# Edits to an antibody Fv against an AraC family regulator

The binder covered a surface made of the target's N-terminal loop, the helix that follows it, and the end of another helix further along the chain. The target was an AraC family transcriptional regulator from Paraflavitalea, possibly a single domain of the full protein, and the binder was an antibody Fv. All structures and binding effects described here were computed, and none was tested by experiment.

Target sequence: MKEVSTLSHQDLEKVLEAARIIENNLKYHYRIPELAEKLLINKNKLKEDFKTAFGIGPYAFLLQKRLEKAKILLMADVNIRSIALSLGFVGYHAETNFIKFFKKNMHQPPAAWRRDQLKNGRIEEANKQSA

Starting binder: VH: DVQLQESGPSLVKPSQTLSLTCSVTGDSVTNPLWSWIRKFPGNRLEYMGYVLGGGDTYYNPSLKSRISITRDTSKNQYYLDLNSVTTEDTATYYCANILKNYWGQGTLVTVSA VL: DIVLTQSPATLSVTPGNSVSLSCRASQSVSTYLHWYQQKSHESPRLLIKAASTLLSGIPSRFSGSGSGTDFTLSINSVETEDFGMYFCQQSLSRLLTFGGGTKLEIK

The predicted pose of the binder on its target:
């Protein structure tokens, strides 16, 4: 049994460009009509093609990339509020909403996750310095 | 930095299934268009097919349902299964992502009794 | 299938001379035609994408031209590291196809 893709390589190129647009500005939530206009493609086609190509929709993709970036920033010891603001969590509840987002996806708060990850890095660095 | 590495047997007997693994580092197999390409003796290149992030596939019609391309997102690997091989399937097999210009180093698979 | 016919099959050249390699498509591929170099024991290396766009890191002596059905890869002043196989590849159709290749060898 085989599944047959209906996407052309030109369709895939437009979907990859949509993904690049999203990744290059994680602060901003591009809506599908806006992406479709930038790429000169029908909005319903973009929605379908993106889901087919990536297995998830553009918003889910944005959230996945925000989470990946959050982990990088946590390992770089960036404070939680700065991370939240840089990833589009803004306003009065920005930090709280980021913490809820991270905890939902990682099953522990950002500070606890960072502490566990930095412990491994500090052990390696301490070993180099003790020599 | 993205690297693709093929692994699997270098010798397969006729009528068996050729099974290869591509290990991907630096990018996710949930991105689109992870492909297999082979180069025959005599330098002819053949595009075998691809898998997309949603699981949809496309296969070269010349392979007539002998081919299956699958993936394991937890291992960040994707796979080639080619059934009922003959000596004509002897080739160097590459994993690749053409749109991102990623190529593995290639692995020679010989089909011989 | 879109068939790509490359000519000549073998091209012998003295380093310093210029050459042109031909690729003809059985039907229009617009500008969705790409050029690869492959040396012995190496993976294909993309030189030119979309008929004429030179990839970063590829020497400027390489250039590509054409659209539709007739395409040319030109190498101005061939150097010894340029010897090897050259393939064109189209991406208009879902079934990507390659040309049969041109072997560039020392005269």
């Amino acid at each position: 049994m085989k599944e047959v893709s209906t996407l052309s390589h030109q369709d895939l190129e437009k979907v990859l460009e949509a993904a690049r647009i999203i990744e290059n500005n994680l602060k901003y939530h591009y809506r599908i009509p806006e992406l479709a206009e930038k790429l000169l493609i029908n909005k319903n086609k973009l929605k379908e093609d993106f889901k087919t190509a990536f297995g998830i929709g553009p918003y889910a993709f944005l959230l996945q990339k925000r989470l990946e970036k959050a982990k990088i920033l946590l390992m770089a010891d960036v404070n939680i509020r700065s991370i939240a603001l840089s990833l589009g969590f803004v306003g009065y509840h920005a930090e709280t909403n980021f913490i809820k987002f991270f905890k939902k996806n990682m099953h522990q708060p950002p500070a606890a996750w960072r502490r566990d990850q930095l412990k491994n890095g500090r052990i390696e660095e301490a070993n180099k310095q003790s020599a | 930095d993205v690297q693709l590495q093929e692994s699997g047997p270098s010798l397969v007997k006729p009528s068996q299934t050729l099974s290869l693994t591509c290990s991907v580092t630096g990018d996710s197999v949930t991105n689109p268009l992870w492909s297999w390409i082979r180069k025959f003796p005599g330098n002819r290149l053949e595009y075998m097919g691809y898998v997309l992030g949603g699981g949809d596939t496309y296969y070269n019609p010349s392979l007539k349902s002998r081919i299956s391309i699958t993936r394991d997102t937890s291992k960040n690997q994707y796979y080639l299964d080619l059934n009922s091989v003959t000596t004509e399937d002897t080739a160097t097999y590459y994993c690749a992502n053409i749109l991102k210009n990623y190529w593995g180093q290639g692995t020679l698979v010989t089909v011989s009794a | 299938d879109i068939v790509l016919t490359q000519s000549p099959a073998t091209l012998s050249v003295t380093p310093g001379n210029s050459v042109s390699l031909s690729c003809r498509a059985s039907q229009s591929v617009s500008t969705y035609l790409h050029w690869y170099q492959q040396k012995s024991h190496e993976s294909p290396r993309l030189l030119i994408k979309a008929a004429s766009t030179l990839l970063s890191g590829i020497p400027s002596r390489f250039s590509g031209s054409g659209s539709g059905t007739d395409f040319t890869l030109s190498i101005n002043s061939v150097e010894t590291e340029d010897f090897g196989m050259y393939f064109c590849q189209q991406s208009l159709s879902r079934l990507l196809t390659f040309g049969g290749g041109t072997k560039l060898e020392i005269k």

Residues are numbered sequentially along each chain, not by an antibody scheme. In the starting model, heavy-chain CDR-H2 lay against target Glu3 and Ser5 and reached the helix end at Thr52 and Ala53. Heavy-chain Pro32, Leu33, Leu52 and Leu99 covered a largely nonpolar patch around target Leu12, Leu16, Ala53 and Phe54. The light chain met the stretch from target Ser5 to Gln10. Each mutant was built on the running best, initially the starting design, and compared with it.

## CDR-H2 and the flanking light-chain loops

Heavy-chain L52I/G53M with light-chain L96T was predicted to weaken binding greatly. Heavy-chain Leu52 had rested on target Leu12 and Ala53, heavy-chain Gly53 had formed a backbone hydrogen bond with Ala53, and light-chain Leu96 had touched target His9. The mutant could not be placed reliably on the target. Methionine may have crowded the close backbone approach at position 53, but the three edits could not be separated.

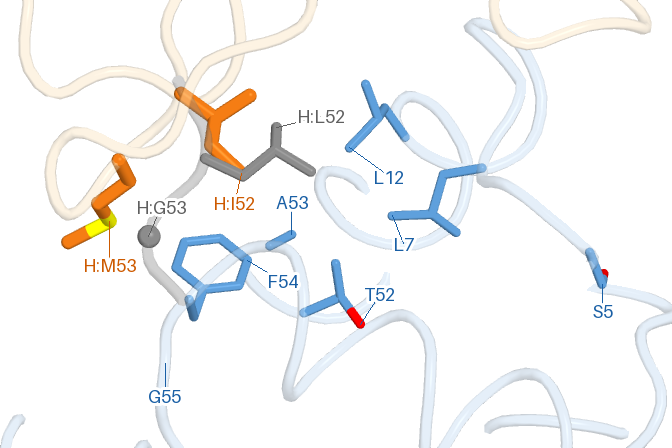
Heavy-chain L52I/G53M near target Leu12, Thr52 and Ala53, with old side chains in gray, new ones in orange and target residues in blue. Dashes in these pictures mark polar contacts in a single prediction; only those that persist from model to model count as bonds in the text.

Heavy-chain Y58L was expected to reduce affinity. The tyrosine had only grazed target Ser5, whereas the leucine packed against Val4. However, heavy-chain Tyr50 lost its hydrogen bond to Ser5, and heavy-chain Thr57 lost its backbone pairing with target Glu3. The new nonpolar contact apparently came at the cost of the loop's alignment with CDR-H2.

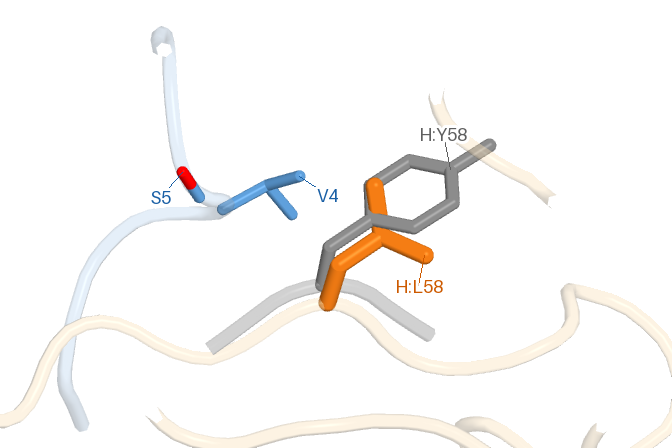
Heavy-chain Y58L beside target Val4 and Ser5.

Combining heavy-chain G55Y with light-chain Y32M was predicted to diminish binding sharply. Heavy-chain Gly55 had scarcely reached target Glu3, while light-chain Tyr32 had lain against target Gln10. No dependable binding geometry emerged. A bulky residue may have distorted the glycine-rich turn, or Gln10 may have needed the flat aromatic ring. The starting design remained the running best.

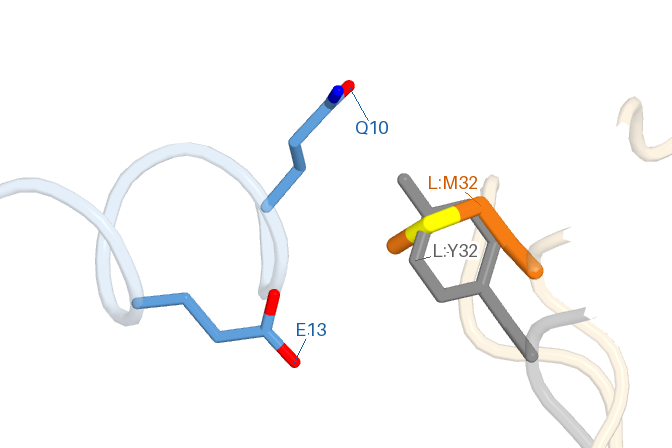
Light-chain Y32M with target Gln10 and Glu13.

## The target's N-terminal loop

Heavy-chain L33T/D56N/T57V was expected to enhance affinity, and it became the running best. Binder Asp56 had packed on target Ser5 and Thr52 but held its negative charge close to Glu3. Asparagine touched all three only lightly and removed the like-charge pairing, a plausible source of the gain.

Binder Val57 kept the backbone bonds to target Glu3 and Ser5, giving up only the threonine's additional bond to the Glu3 backbone. Binder Thr33 barely reached target Leu12, where leucine had contacted both Leu12 and His9. Heavy-chain Gly54 also switched its backbone bond from target Thr52 to Ala53. No single edit could be credited.

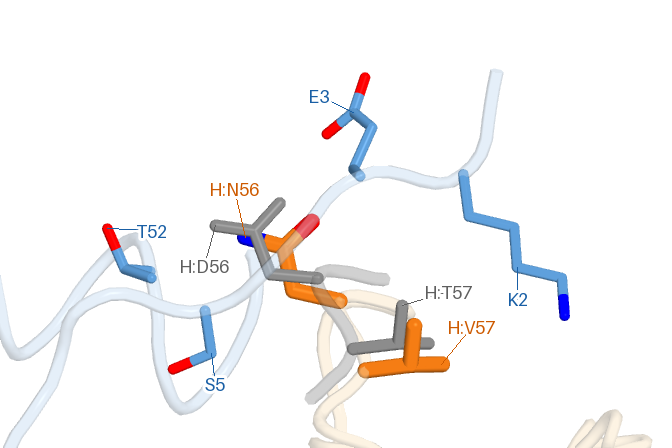
Heavy-chain D56N/T57V alongside target Lys2, Glu3, Ser5 and Thr52.

Heavy-chain Y59S was predicted to leave binding about the same and was not kept. Neither side chain contacted the target consistently, which fitted the neutral result. Light-chain Arg94 gained packing on target Thr6, without evident benefit.

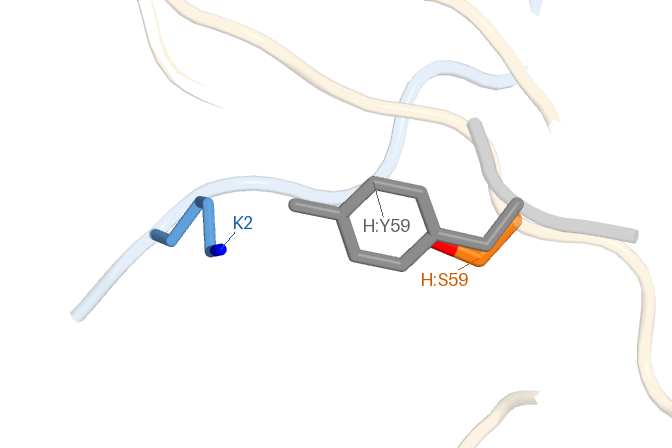
Heavy-chain Y59S and target Lys2.

Heavy-chain L52I paired with light-chain R94S was expected to hurt affinity badly. Binder Leu52 had spanned target Leu12, Thr52 and Ala53, while Arg94 had hydrogen-bonded to the target's Ser5 backbone and packed on Leu7. The mutant had no well-defined position on the target. Serine was probably too short to replace arginine along the loop, although the isoleucine may have contributed, and the mutant was dropped.

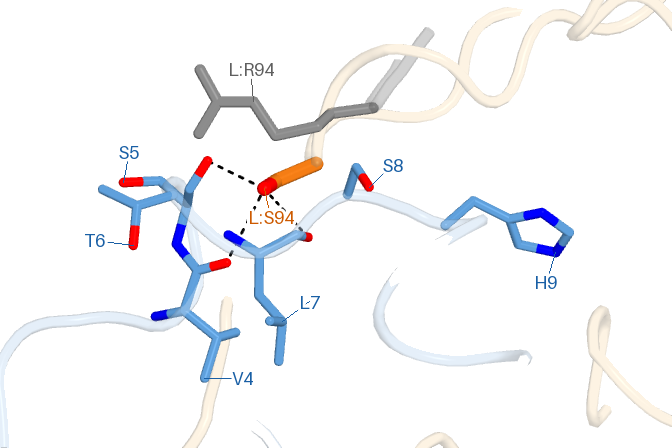
Light-chain R94S next to the target loop from Val4 to His9.

## The nonpolar patch and the helix end

Heavy-chain P32Y alone was predicted to weaken binding substantially. Proline had fitted against target Leu16, Ala53 and Phe54. Tyrosine kept the contacts with Leu16 and Phe54 and exchanged packing on Ala53 for a backbone hydrogen bond, while binder Thr33 gained packing on target Leu12. These contacts did not explain so large a loss. Proline's compact ring and its restraint of CDR-H1 may have mattered.

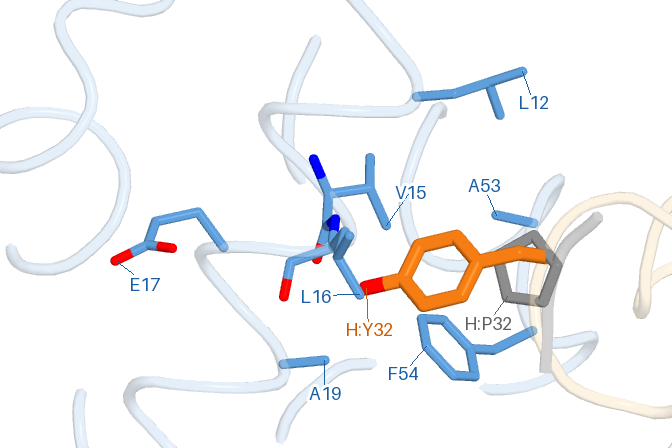
Heavy-chain P32Y among target Leu12, Leu16, Ala53 and Phe54.

Heavy-chain T33A was predicted to boost binding and joined D56N/T57V in the running best. Alanine, like threonine, only brushed target Leu12. Elsewhere, light-chain Arg94 gained packing on target Thr6, and heavy-chain Gly54 lost its bond to target Ala53. The contacts offered no clear cause, though a small side chain without a hydroxyl may have been easier to accommodate beside Leu12.

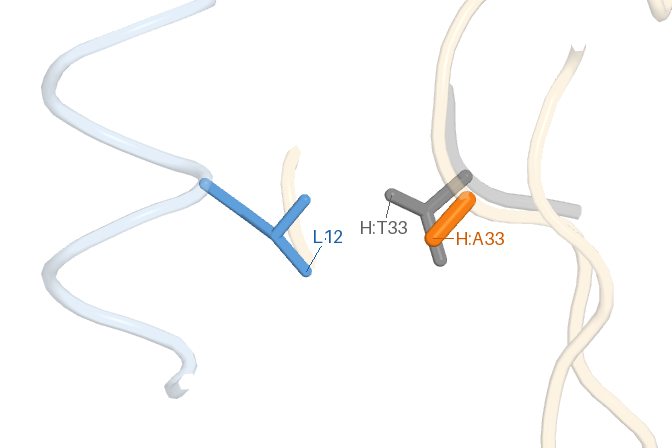
Heavy-chain T33A facing target Leu12.

For heavy-chain G53D, affinity was expected to be much reduced. Glycine's backbone bond to target Ala53 gave way to a complex that could not be modelled with confidence. This single edit showed that position 53 was sensitive by itself. A side chain there probably obstructed the approach to the helix end, and aspartate would also bring a charge near nonpolar residues.

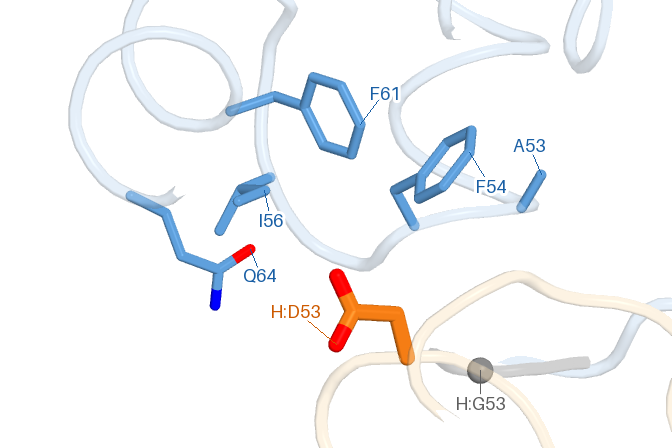
Heavy-chain G53D near target Ala53, Phe54 and Ile56.

Heavy-chain G53D with light-chain L55M was predicted to diminish binding severely. Light-chain Leu55 had made no lasting contact with the target, and the mutant again lacked a reliable placement. G53D was sufficient to account for this, so little was learned about L55M. Neither aspartate mutant was carried forward.

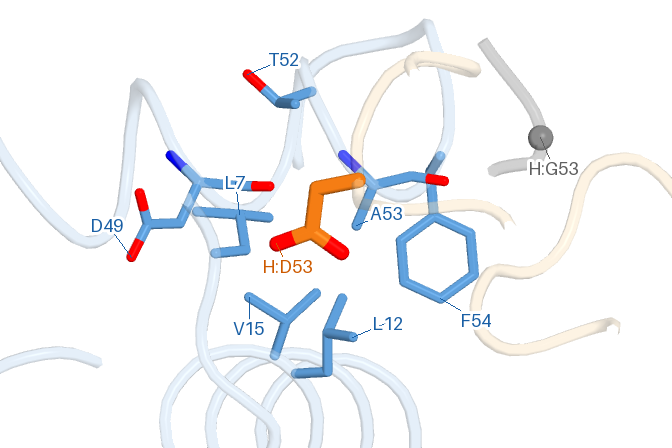
Heavy-chain G53D, laid onto the earlier design's pose, with target Leu12, Thr52, Ala53 and Phe54.

## The helix from His9 to Leu16

Heavy-chain L52I/V57H/L99F was expected to hurt binding and was set aside. Binder Ile52 kept target Thr52 but no longer packed on Leu12 or Ala53. Binder His57 retained the backbone bond to target Ser5 but lost the one to Glu3, along with valine's packing on Lys2. Binder Phe99 covered the same target residues as leucine: His9, Leu12, Glu13 and Leu16.

Heavy-chain Asn56 gained a bond to the target's Thr52 backbone, and heavy-chain Tyr50 lost one to the Leu7 backbone. The losses at positions 52 and 57 were the likelier causes. Because this complex remained well defined, L52I did not by itself necessarily abolish docking.

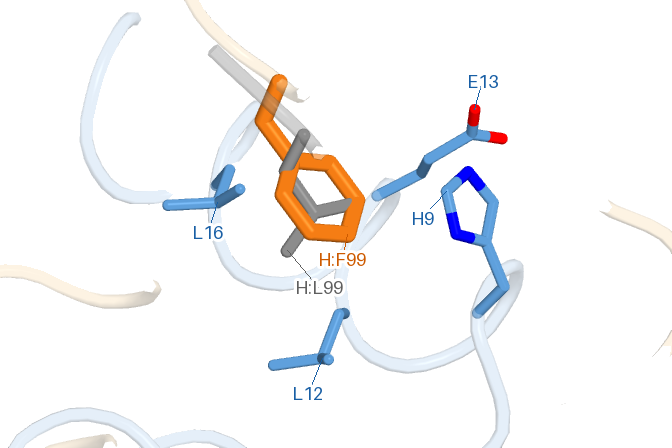
Heavy-chain L99F against target His9, Leu12, Glu13 and Leu16.

Light-chain K49N/L92Y was predicted to make little difference to binding, so the running best stood. Asparagine gave up the salt bridge between binder Lys49 and target Glu13, while tyrosine at position 92 skimmed target Gln10 just as leucine had. The bond from heavy-chain Tyr50 to target Leu7 also disappeared. The salt bridge seemed dispensable, unless the tyrosine masked its loss.

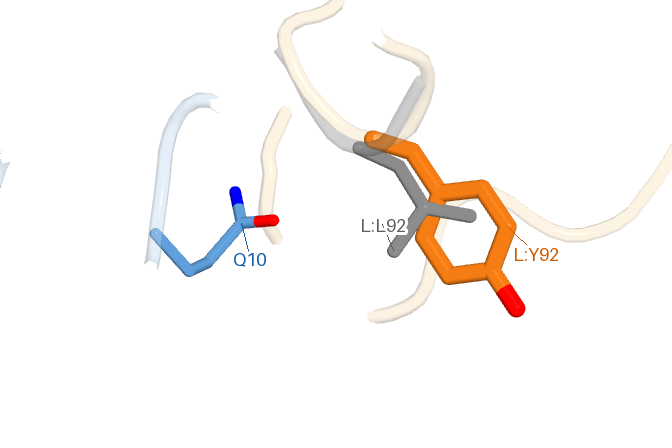
Light-chain L92Y beside target Gln10.

## Between the N-terminal loop and Thr52

Heavy-chain N31S/N56F was predicted to strengthen binding, and both edits entered the running best. Binder Asn56 had bonded to the target's Glu3 backbone and packed on Glu3 and Thr52. Phenylalanine traded that bond for packing across Glu3, Ser5 and Thr52, while binder Ser31 touched target Phe54 less than asparagine had. Heavy-chain Gly54 regained its bond to target Ala53, and heavy-chain Tyr50 lost its bond to Leu7. A broad, uncharged ring bridging loop and helix end could explain the gain, but N56F was not tested alone.

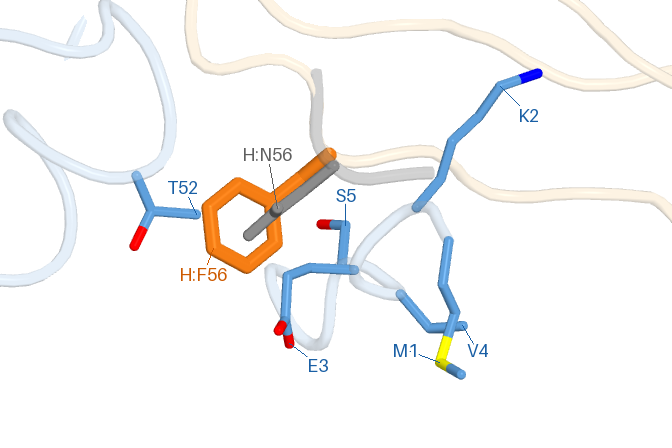
Heavy-chain N56F with target Glu3, Ser5 and Thr52.

With heavy-chain G54N/F56N, affinity was expected to be reduced, and the running best was unchanged. Binder Asn54 bonded to and packed on target Thr52, replacing glycine's bond to Ala53. Binder Asn56 recovered the bond to the target's Glu3 backbone but lacked the ring's packing on Ser5 and Thr52. Heavy-chain Ile69 lost its backbone bond to target Lys2, and light-chain Arg94 lost contact with Thr6. The new polar bonds apparently did not make up for these losses.

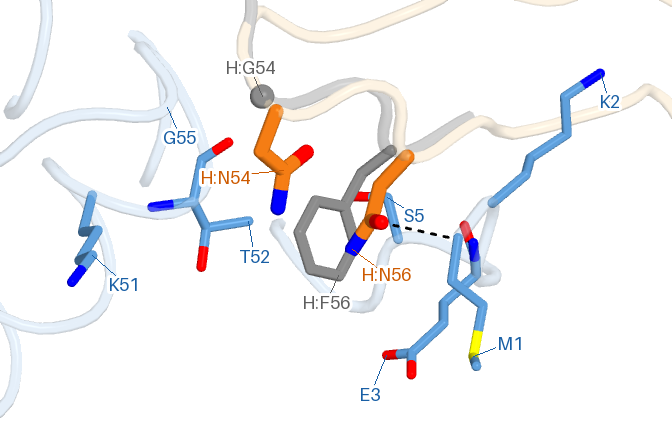
Heavy-chain G54N/F56N near target Lys2, Glu3, Ser5 and Thr52.

Heavy-chain G54A with light-chain R94N was predicted to weaken binding and was not adopted. Binder Ala54 only skimmed target Lys51 through Gly55, without glycine's bond to Ala53. Binder Asn94 kept the bond to the target's Ser5 backbone but lost the packing on Thr6 and Leu7. Heavy-chain Tyr50 lost its hold on Ser5, Phe56 shifted from target Glu3 to Lys2 and Val4, and Val57 reached Met1. The target loop seemed to have rearranged, and either edit could have been responsible.

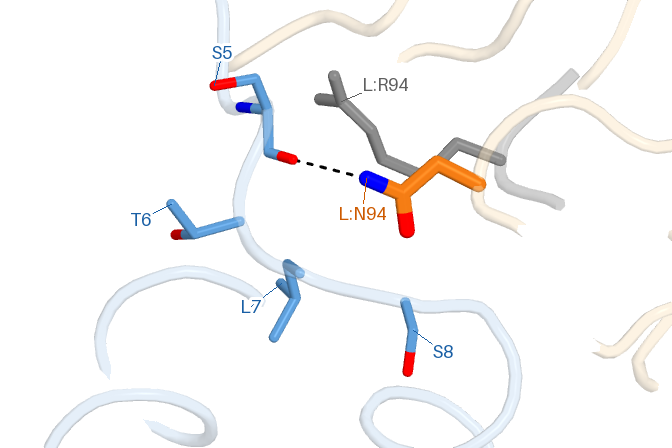
Light-chain R94N along target Ser5, Thr6, Leu7 and Ser8.

## The interface as a whole

The best design carried heavy-chain N31S/L33A/D56F/T57V and the original light chain. Its interface was modelled with confidence, and it was predicted to bind far more strongly than the starting design.

Final binder: VH: DVQLQESGPSLVKPSQTLSLTCSVTGDSVTSPAWSWIRKFPGNRLEYMGYVLGGGFVYYNPSLKSRISITRDTSKNQYYLDLNSVTTEDTATYYCANILKNYWGQGTLVTVSA VL: DIVLTQSPATLSVTPGNSVSLSCRASQSVSTYLHWYQQKSHESPRLLIKAASTLLSGIPSRFSGSGSGTDFTLSINSVETEDFGMYFCQQSLSRLLTFGGGTKLEIK

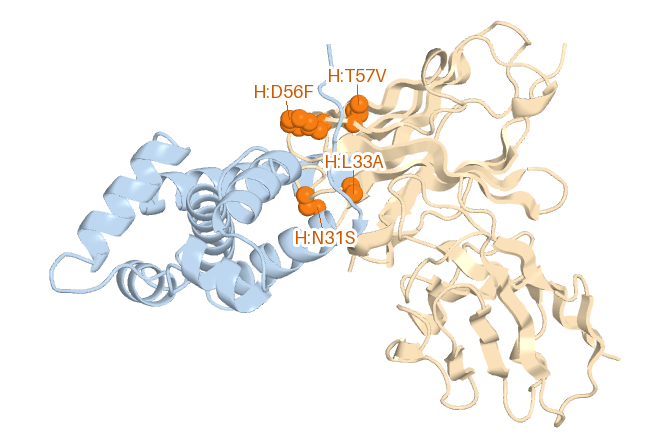
The whole final complex, with the target in pale blue, the binder in pale orange and side chains that differ from the start as orange spheres.

Along the target's N-terminal loop, the predictions favored backbone pairing through heavy-chain Val57, supported by Tyr50 at target Ser5 and by heavy-chain framework residues 68 to 70 at target Lys2. They favored an uncharged, preferably aromatic residue at heavy-chain 56 and the long light-chain Arg94 over target Thr6 and Leu7, although edits at both positions were always combined with others.

On the helices, the favored arrangement placed heavy-chain Pro32, Leu52 and Leu99 on the nonpolar patch, with a small alanine at 33 and glycines at 53 and 54 close to target Ala53. Light-chain Tyr32 and Ser91 held target Gln10.

The clearest changes to avoid were aspartate at heavy-chain 53, tyrosine at heavy-chain 32 and leucine at heavy-chain 58, each unfavorable alone. With less certainty, the predictions also argued against isoleucine at heavy-chain 52, side chains at heavy-chain 54 or 55, short replacements for light-chain Arg94, and a negative charge beside target Glu3.